Interviewer: The target is a Nudix hydrolase domain-containing protein, with this sequence: MIYKSPKLTADCVIFKDGGLVLIKRDKYPFEGSCALPGGFVEYGETVEQACTREVKEETGLDISELELIGVYSEPDRDPRGHTVTVAFLAGSVSGEQKAGDDAREVEVVRDWQDLKLAFDHNKIVDEAWKIFKGKSNGN

The starting minibinder is: GEEKEYYEEQMKQLYRIALELAKKGNLKQSAILKEIAFEMALNQVGMSEEEIEAIFAKMYEEFIKKEKQ

A model of the two together, with the target as the first chain:
């Protein structure tokens, strides 16, 4: 019998300079849409390490103090196949995002609530925003 | 081989995250991750239920110990 297990990804919400850091996807699925930086967890790394690595690769940014937002596990959330993503909120971000070099196209978007993001990333950002606002308002 | 090692790593990570979710009060997502981790250990790694429960129990004990520090 062949058993299938979901693949594991990590995605990161980064608020920087009053906006949300997004990448523009250049391939299927959701080609042309904005998405959170992130990707598949590789053998030999933690989900936190995968998150940090993918953010650096895709945006050039360094992140730390990751806060767990939650897990998003709907079987059809990724058209490529069953994925489960662990979502983090970056507690600290530094560096300058790269535009058009080896990193994917990076945008800092202030009105992200008006954008339809790839996958289920709108849900992730909405939850992250609640956490972030609580901290910023002196919770 | 390498597939088993990958899935063993991932099921342990999922269980750790499930414990962190439960600590934050997100019991629904915690239960979902525990189930996924269990099924992965059983079906992809080939562990028995007893082996899985022993690993999870040990991980829980280590998690609680770190909370004391």
């Amino acid at each position: 019998m062949i058993y299938k297990s979901p693949k594991l990804t990590a995605d990161c919400v980064i608020f920087k300079d009053g906006g949300l850091v997004l990448i523009k996807r250049d391939k299927y699925p959701f080609e042309g849409s904005c998405a959170l930086p992130g990707g598949f967890v590789e053998y030999g790394e933690t989900v936190e390490q995968a998150c940090t690595r993918e953010v650096k690769e895709e945006t050039g940014l360094d992140i730390s103090e990751l806060e767990l937002i939650g897990v998003y596990s709907e079987p059809d959330r990724d058209p490529r196949g069953h994925t489960v993503t662990v979502a983090f909120l970056a507690g600290s971000v530094s560096g300058e995002q790269k535009a058009g070099d080896d990193a994917r196209e990076v945008e800092v978007v202030r009105d992200w609530q008006d954008l339809k993001l790839a996958f289920d990333h709108n849900k992730i950002v909405d939850e992250a925003w609640k956490i972030f606002k609580g901290k910023s308002n002196g919770n | 081989g390498e597939e088993k090692e990958y899935y063993e790593e991932q099921m342990k990570q999922l269980y750790r995250i499930a414990l962190e979710l439960a600590k934050k009060g997100n019991l629904k997502q915690s239960a979902i991750l525990k189930e996924i981790a269990f099924e992965m250990a059983l079906n992809q790694v080939g562990m028995s239920e007893e082996e899985i429960e022993a690993i999870f129990a040990k991980m829980y004990e280590e998690f609680i110990k770190k909370e004391k520090q």

Designer: All structures and binding effects discussed here are computed, and none is measured.

Interviewer: What happens with phenylalanine in place of Tyr15, in the binder's first helix?

Designer: Predicted binding is essentially unchanged. Neither ring makes lasting contact with the target, and the starting design remains our template.

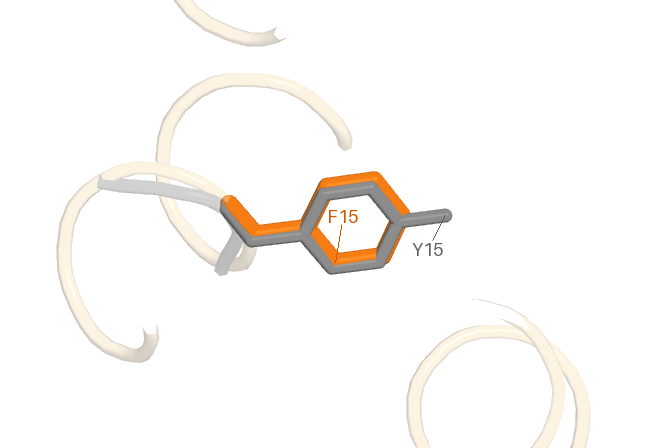
Phenylalanine in place of Tyr15, with the old side chain gray and the new orange; target residues, blue in close-ups, are too distant to appear. Here and below, any dashes link polar atoms that lie close in one sampled model; the discussion ignores those that don't recur across predictions.

Interviewer: And alanine in place of Glu20, with threonine in place of Ile36 in the second helix?

Designer: Predicted affinity is lower, and the binder's position becomes uncertain. Alanine removes a like charge near the target's Glu48, but threonine may be too small and polar to replace isoleucine against the target's Pro6. The pairing hides their separate effects.

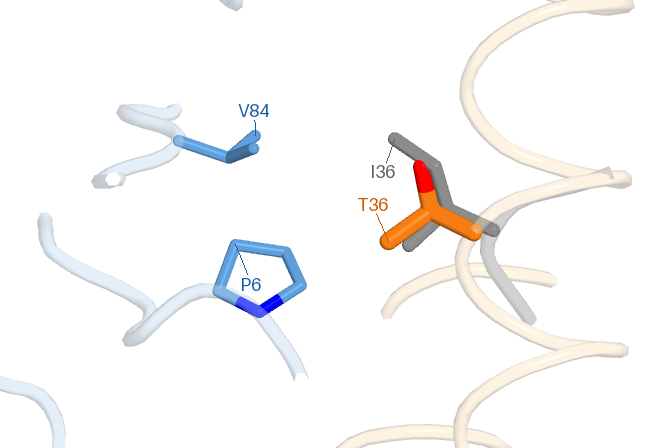
Threonine in place of Ile36, with target Pro6 and Val84.

Interviewer: What about arginine in place of Leu21 and methionine in place of Leu33?

Designer: That is expected to reduce affinity sharply, with no reliable binding arrangement. Both leucines rest against the target's Val71, and Leu21 also meets its Leu68. A charge probably suits that greasy patch poorly, though methionine could contribute.

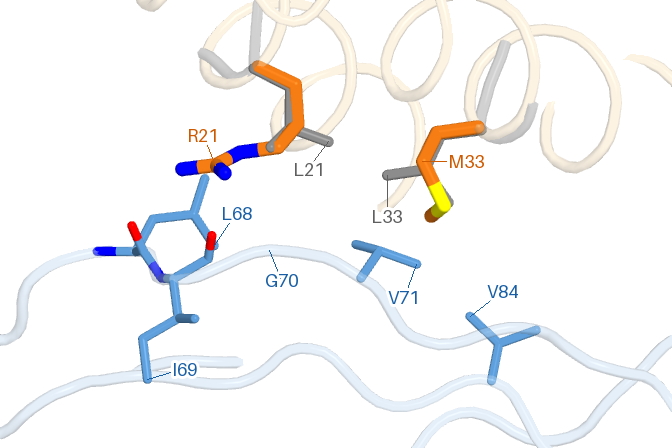
Arginine in place of Leu21 and methionine in place of Leu33, overlaid on the template's pose by target Leu68 to Val71 and Val84.

Interviewer: Arginine in place of Lys24, plus valine in place of Gln29?

Designer: This variant comes out far behind in the prediction and cannot be placed reliably. Lys24 only grazes the target, whereas Gln29 hydrogen-bonds to the backbone of target Val71. Valine's side chain cannot do that, making it the likelier cause.

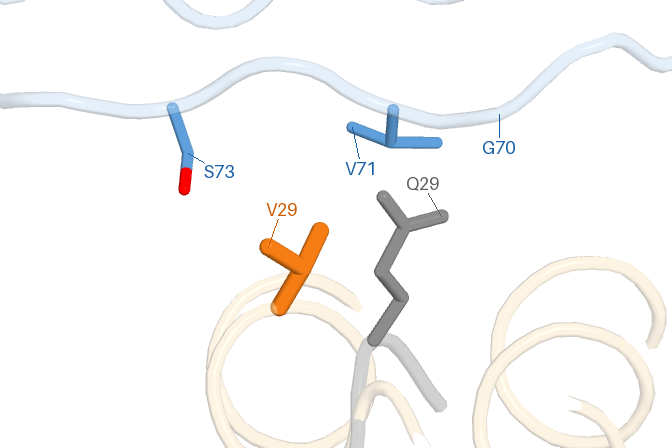
Valine in place of Gln29, with target Gly70, Val71 and Ser73.

Interviewer: How do leucine in place of Tyr6 and histidine in place of Arg16 fare?

Designer: Predicted binding is greatly reduced, and the docking is unclear. Tyr6 lies against the target's Tyr43, and Arg16 forms a salt bridge with its Glu48. Losing either the aromatic ring or the long, charged side chain could matter.

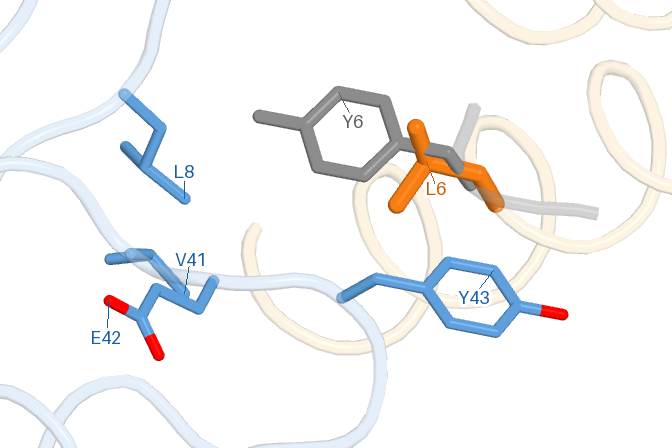
Leucine in place of Tyr6, with target Leu8, Val41, Glu42 and Tyr43.

Interviewer: And methionine in place of Leu14?

Designer: Predicted affinity is much higher, and this becomes the template. Both side chains nestle against the target's Leu8, so the contacts alone don't explain the gain. Flexible, unbranched methionine may simply fit better.

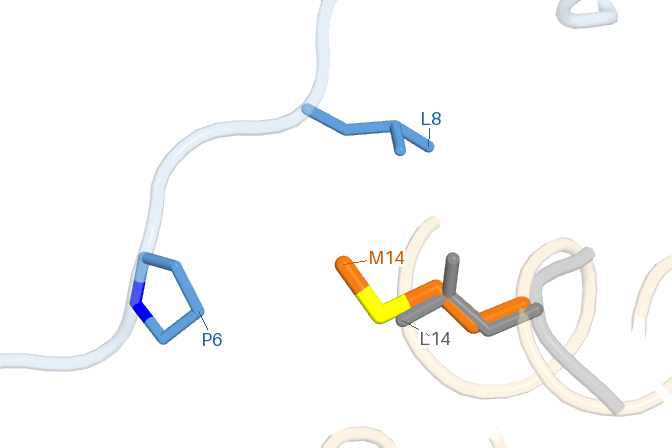
Methionine in place of Leu14, with target Pro6 and Leu8.

Interviewer: What does glutamate in place of Lys24 do?

Designer: The swap is computed to be unfavorable. Lysine brushes the target's Glu67 and Leu68, glutamate only Leu68, and a negative charge may be unwelcome near Glu67. Farther away, binder Tyr6 loses a hydrogen bond to the backbone of target Val41.

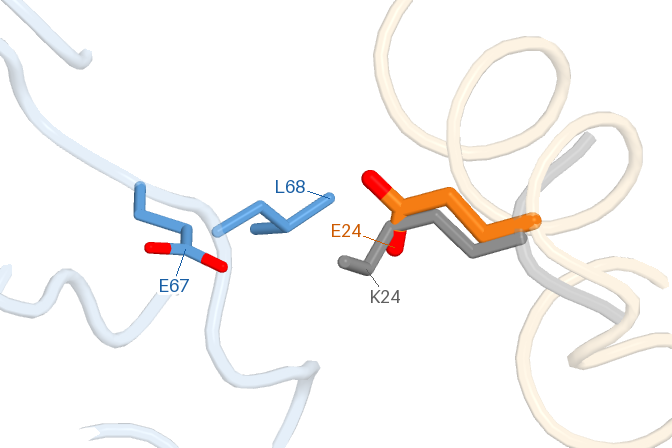
Glutamate in place of Lys24, with target Glu67 and Leu68.

Interviewer: Tryptophan in place of Tyr6, together with serine in place of Gln13?

Designer: Predicted affinity falls steeply, and no dependable pose emerges. Tryptophan lacks the hydroxyl that presumably bonds to target Val41. Serine is probably too short to reproduce glutamine's hydrogen bonds to the backbone of target Glu45 and Val47.

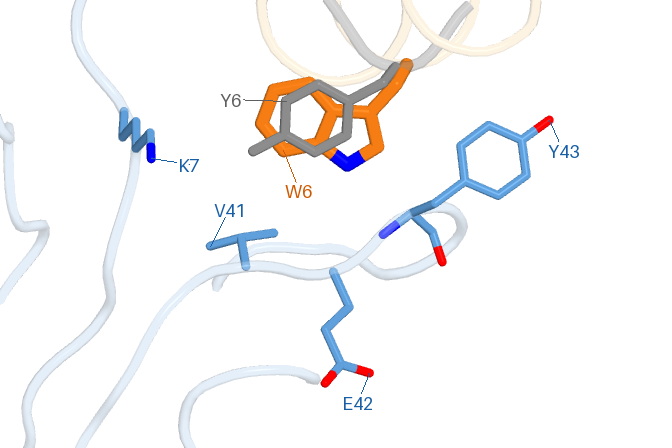
Tryptophan in place of Tyr6, with target Lys7, Val41, Glu42 and Tyr43.

Interviewer: What about aspartate in place of Glu5 and tyrosine in place of Gln13?

Designer: They come out far behind in the prediction, with the binder's placement unresolved. Glu5 leans on the target's Tyr43, which aspartate might not reach. Tyrosine offers a bulky ring where glutamine's amide matches the target backbone. Either could be responsible.

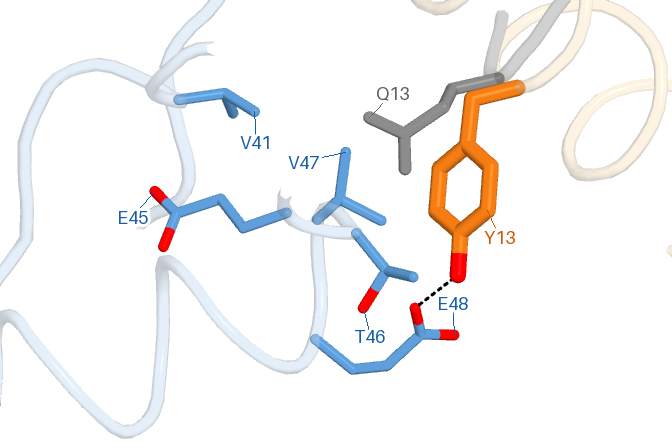
Tyrosine in place of Gln13, with target Val41 and Glu45 to Glu48.

Interviewer: And phenylalanine in place of Tyr7, with isoleucine in place of Leu21?

Designer: Predicted binding is much reduced. Position 7 loses a faint contact with target Lys7. Isoleucine keeps the target's Leu68 and Val71 and adds its Gly70, but binder Ile17 loses Leu68 and binder Gln29 loses Gly70. Its different branching may displace those neighbors, though neither swap is isolated.

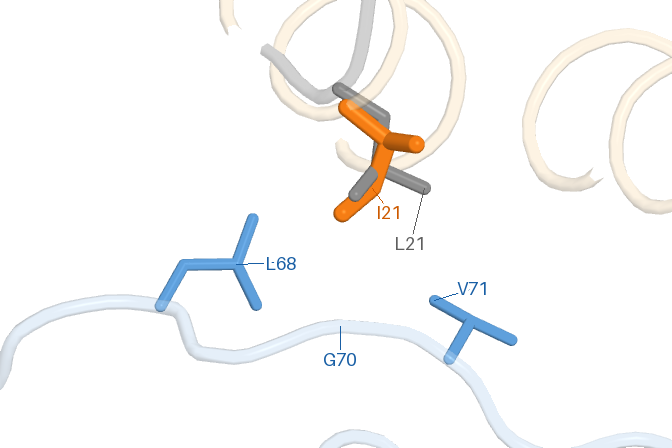
Isoleucine in place of Leu21, with target Leu68, Gly70 and Val71.

Interviewer: Aspartate in place of Gln13 and histidine in place of Arg16?

Designer: The pair is computed to be strongly unfavorable, leaving the binding mode uncertain. Aspartate cannot donate hydrogen bonds as glutamine does, and it brings negative charge toward the target's Glu45 and Glu48. Mostly neutral histidine is also a poor substitute in arginine's salt bridge.

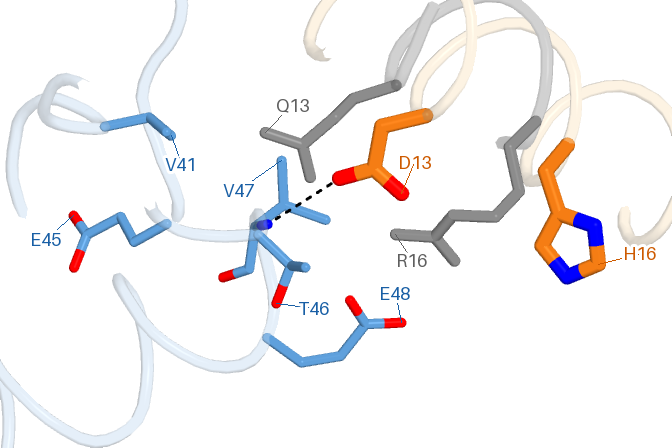
Aspartate in place of Gln13 and histidine in place of Arg16, with target Val41 and Glu45 to Glu48.

Interviewer: How about isoleucine in place of Gln10 and phenylalanine in place of Gln44?

Designer: Together they are expected to enhance affinity, and both enter the template. Isoleucine settles against the target's Leu8 and Val41, which glutamine only skimmed. Phenylalanine gives up a hydrogen bond to target Ser5 but stays against it, joined by binder Tyr7. Better nonpolar packing plausibly outweighs that loss, and the contacts that binder Glu5 and Glu9 lose around target Tyr43.

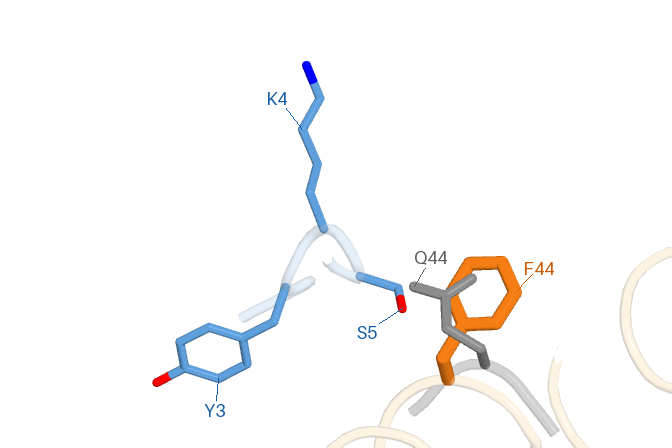
Phenylalanine in place of Gln44, with target Tyr3, Lys4 and Ser5.

Interviewer: And serine in place of Glu35?

Designer: Predicted affinity is about the same. Neither residue consistently reaches the target, and the template keeps glutamate.

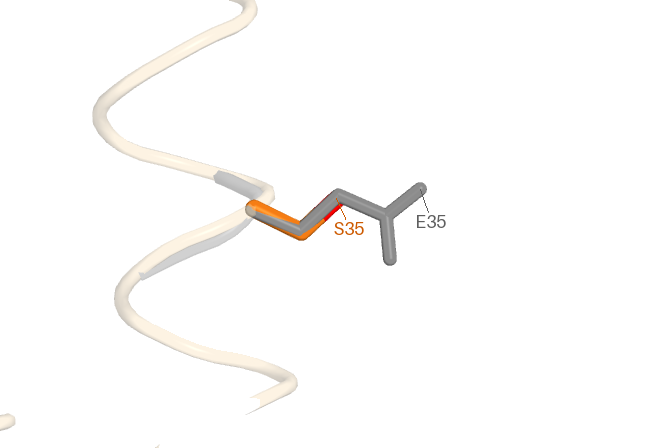
Serine in place of Glu35, with no target residue near enough to show.

Interviewer: Valine in place of Gln29, paired with leucine in place of Phe44?

Designer: Predicted affinity is far lower, without a trustworthy pose. Valine again removes the amide that bonds to the backbone of target Val71, while leucine offers target Ser5 less surface than a ring. The repeat points toward Gln29 without proving it.

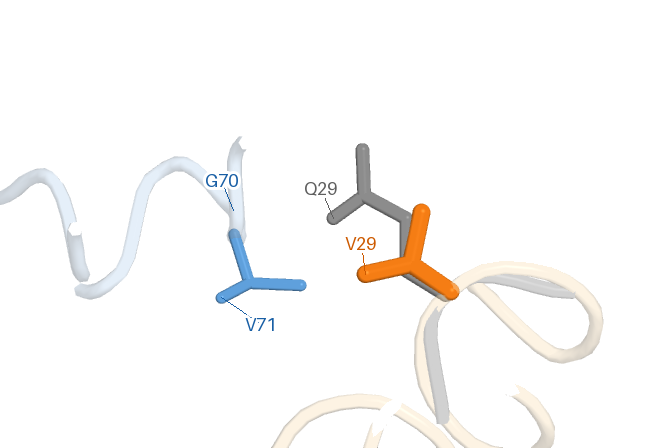
Valine in place of Gln29, overlaid on the template's pose beside target Gly70 and Val71.

Interviewer: What about aspartate in place of Tyr7 and histidine in place of Glu9?

Designer: This variant comes out ahead in the prediction and becomes the template. Aspartate hydrogen-bonds to target Ser5, which tyrosine merely leaned on. Where glutamate grazed target Tyr43, histidine lies against it and bonds to the loop's backbone at Glu42, Gly44 and Glu45. Shedding a negative charge beside that acidic loop may help too.

Interviewer: Does anything else shift?

Designer: Binder Met14 gains target Val84, and Phe44 gains target Lys4 and Pro6. Binder Gln13 loses its bond to target Glu45, and Lys24 loses a salt bridge with target Glu67. The credit belongs to the two swaps jointly.

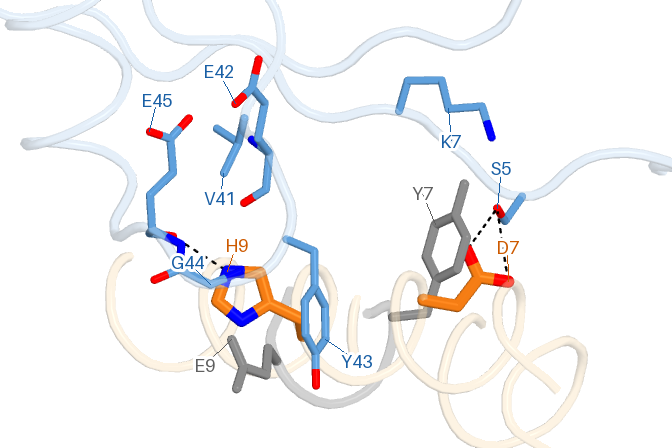
Histidine in place of Glu9 and aspartate in place of Tyr7, with target Ser5, Lys7 and Val41 to Glu45.

Interviewer: And histidine in place of Leu33?

Designer: That alone is expected to reduce affinity greatly, and the docking becomes unreliable. Leucine covers the target's Val71, and a rigid, polar ring probably matches that nonpolar surface badly.

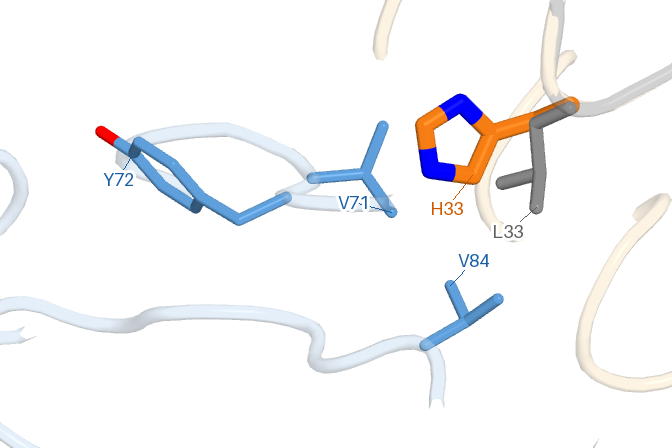
Histidine in place of Leu33, overlaid on the template's pose by target Val71, Tyr72 and Val84.

Interviewer: Methionine in place of Glu5, with aspartate in place of Ile32?

Designer: Predicted binding is effectively unchanged, so the template stays. Methionine makes fuller contact with target Tyr43, while position 32 only brushes target Ser73 either way. Both sites may be peripheral, or their effects may cancel.

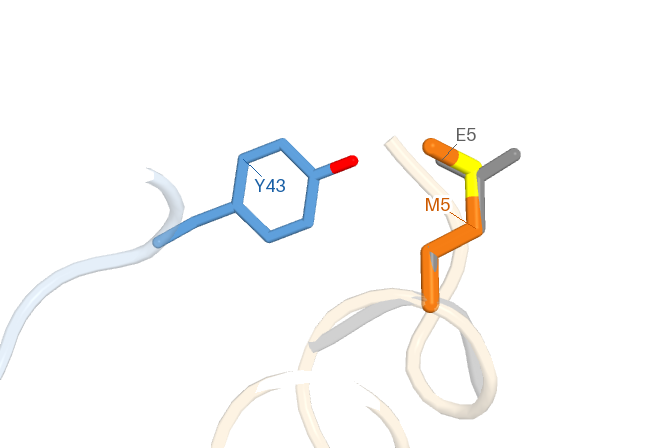
Methionine in place of Glu5, with target Tyr43.

Interviewer: And phenylalanine in place of Glu2, with histidine in place of Lys23?

Designer: They come out about level in the prediction, and neither is kept. These positions have no stable target contact before or after.

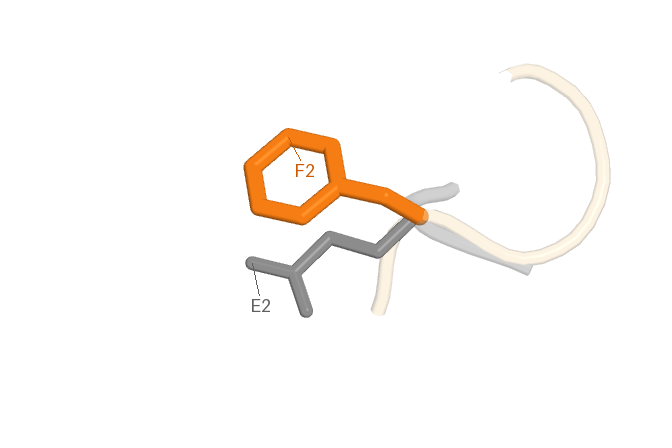
Phenylalanine in place of Glu2, with no target residue close by.

Interviewer: Which design is best overall?

Designer: The one carrying Asp7, His9, Ile10, Met14 and Phe44. Its modelled interface is confident, and its predicted affinity is far above the starting design's: GEEKEYDEHIMKQMYRIALELAKKGNLKQSAILKEIAFEMALNFVGMSEEEIEAIFAKMYEEFIKKEKQ

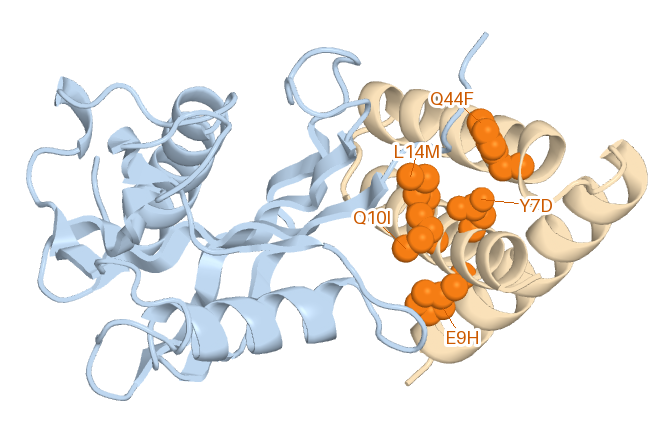
The final complex, with the target pale blue, the binder pale orange and the changed side chains as orange spheres.

Interviewer: So what does this target want from a binder?

Designer: The predictions favor a nonpolar center: binder Ile10 and Met14 on target Leu8, and Ile17, Leu21 and Leu33 across the target's Val47, Leu68, Val71 and Val86. Binder Met40 and Phe44 cover the stretch from target Tyr3 to Pro6.

Around that, they favor well-placed polar groups. Binder Tyr6, His9 and Gln13 bond to the target backbone between Val41 and Val47, and Gln29 to that of target Val71. Binder Asp7 meets target Ser5, and Arg16 pairs with target Glu48.

They disfavor histidine at binder position 33 and glutamate at 24. Paired swaps also argue, less directly, against replacing Tyr6, Gln13, Arg16, Leu21 or Gln29. The swaps at binder positions 2, 15, 23 and 35, away from the interface, make little predicted difference.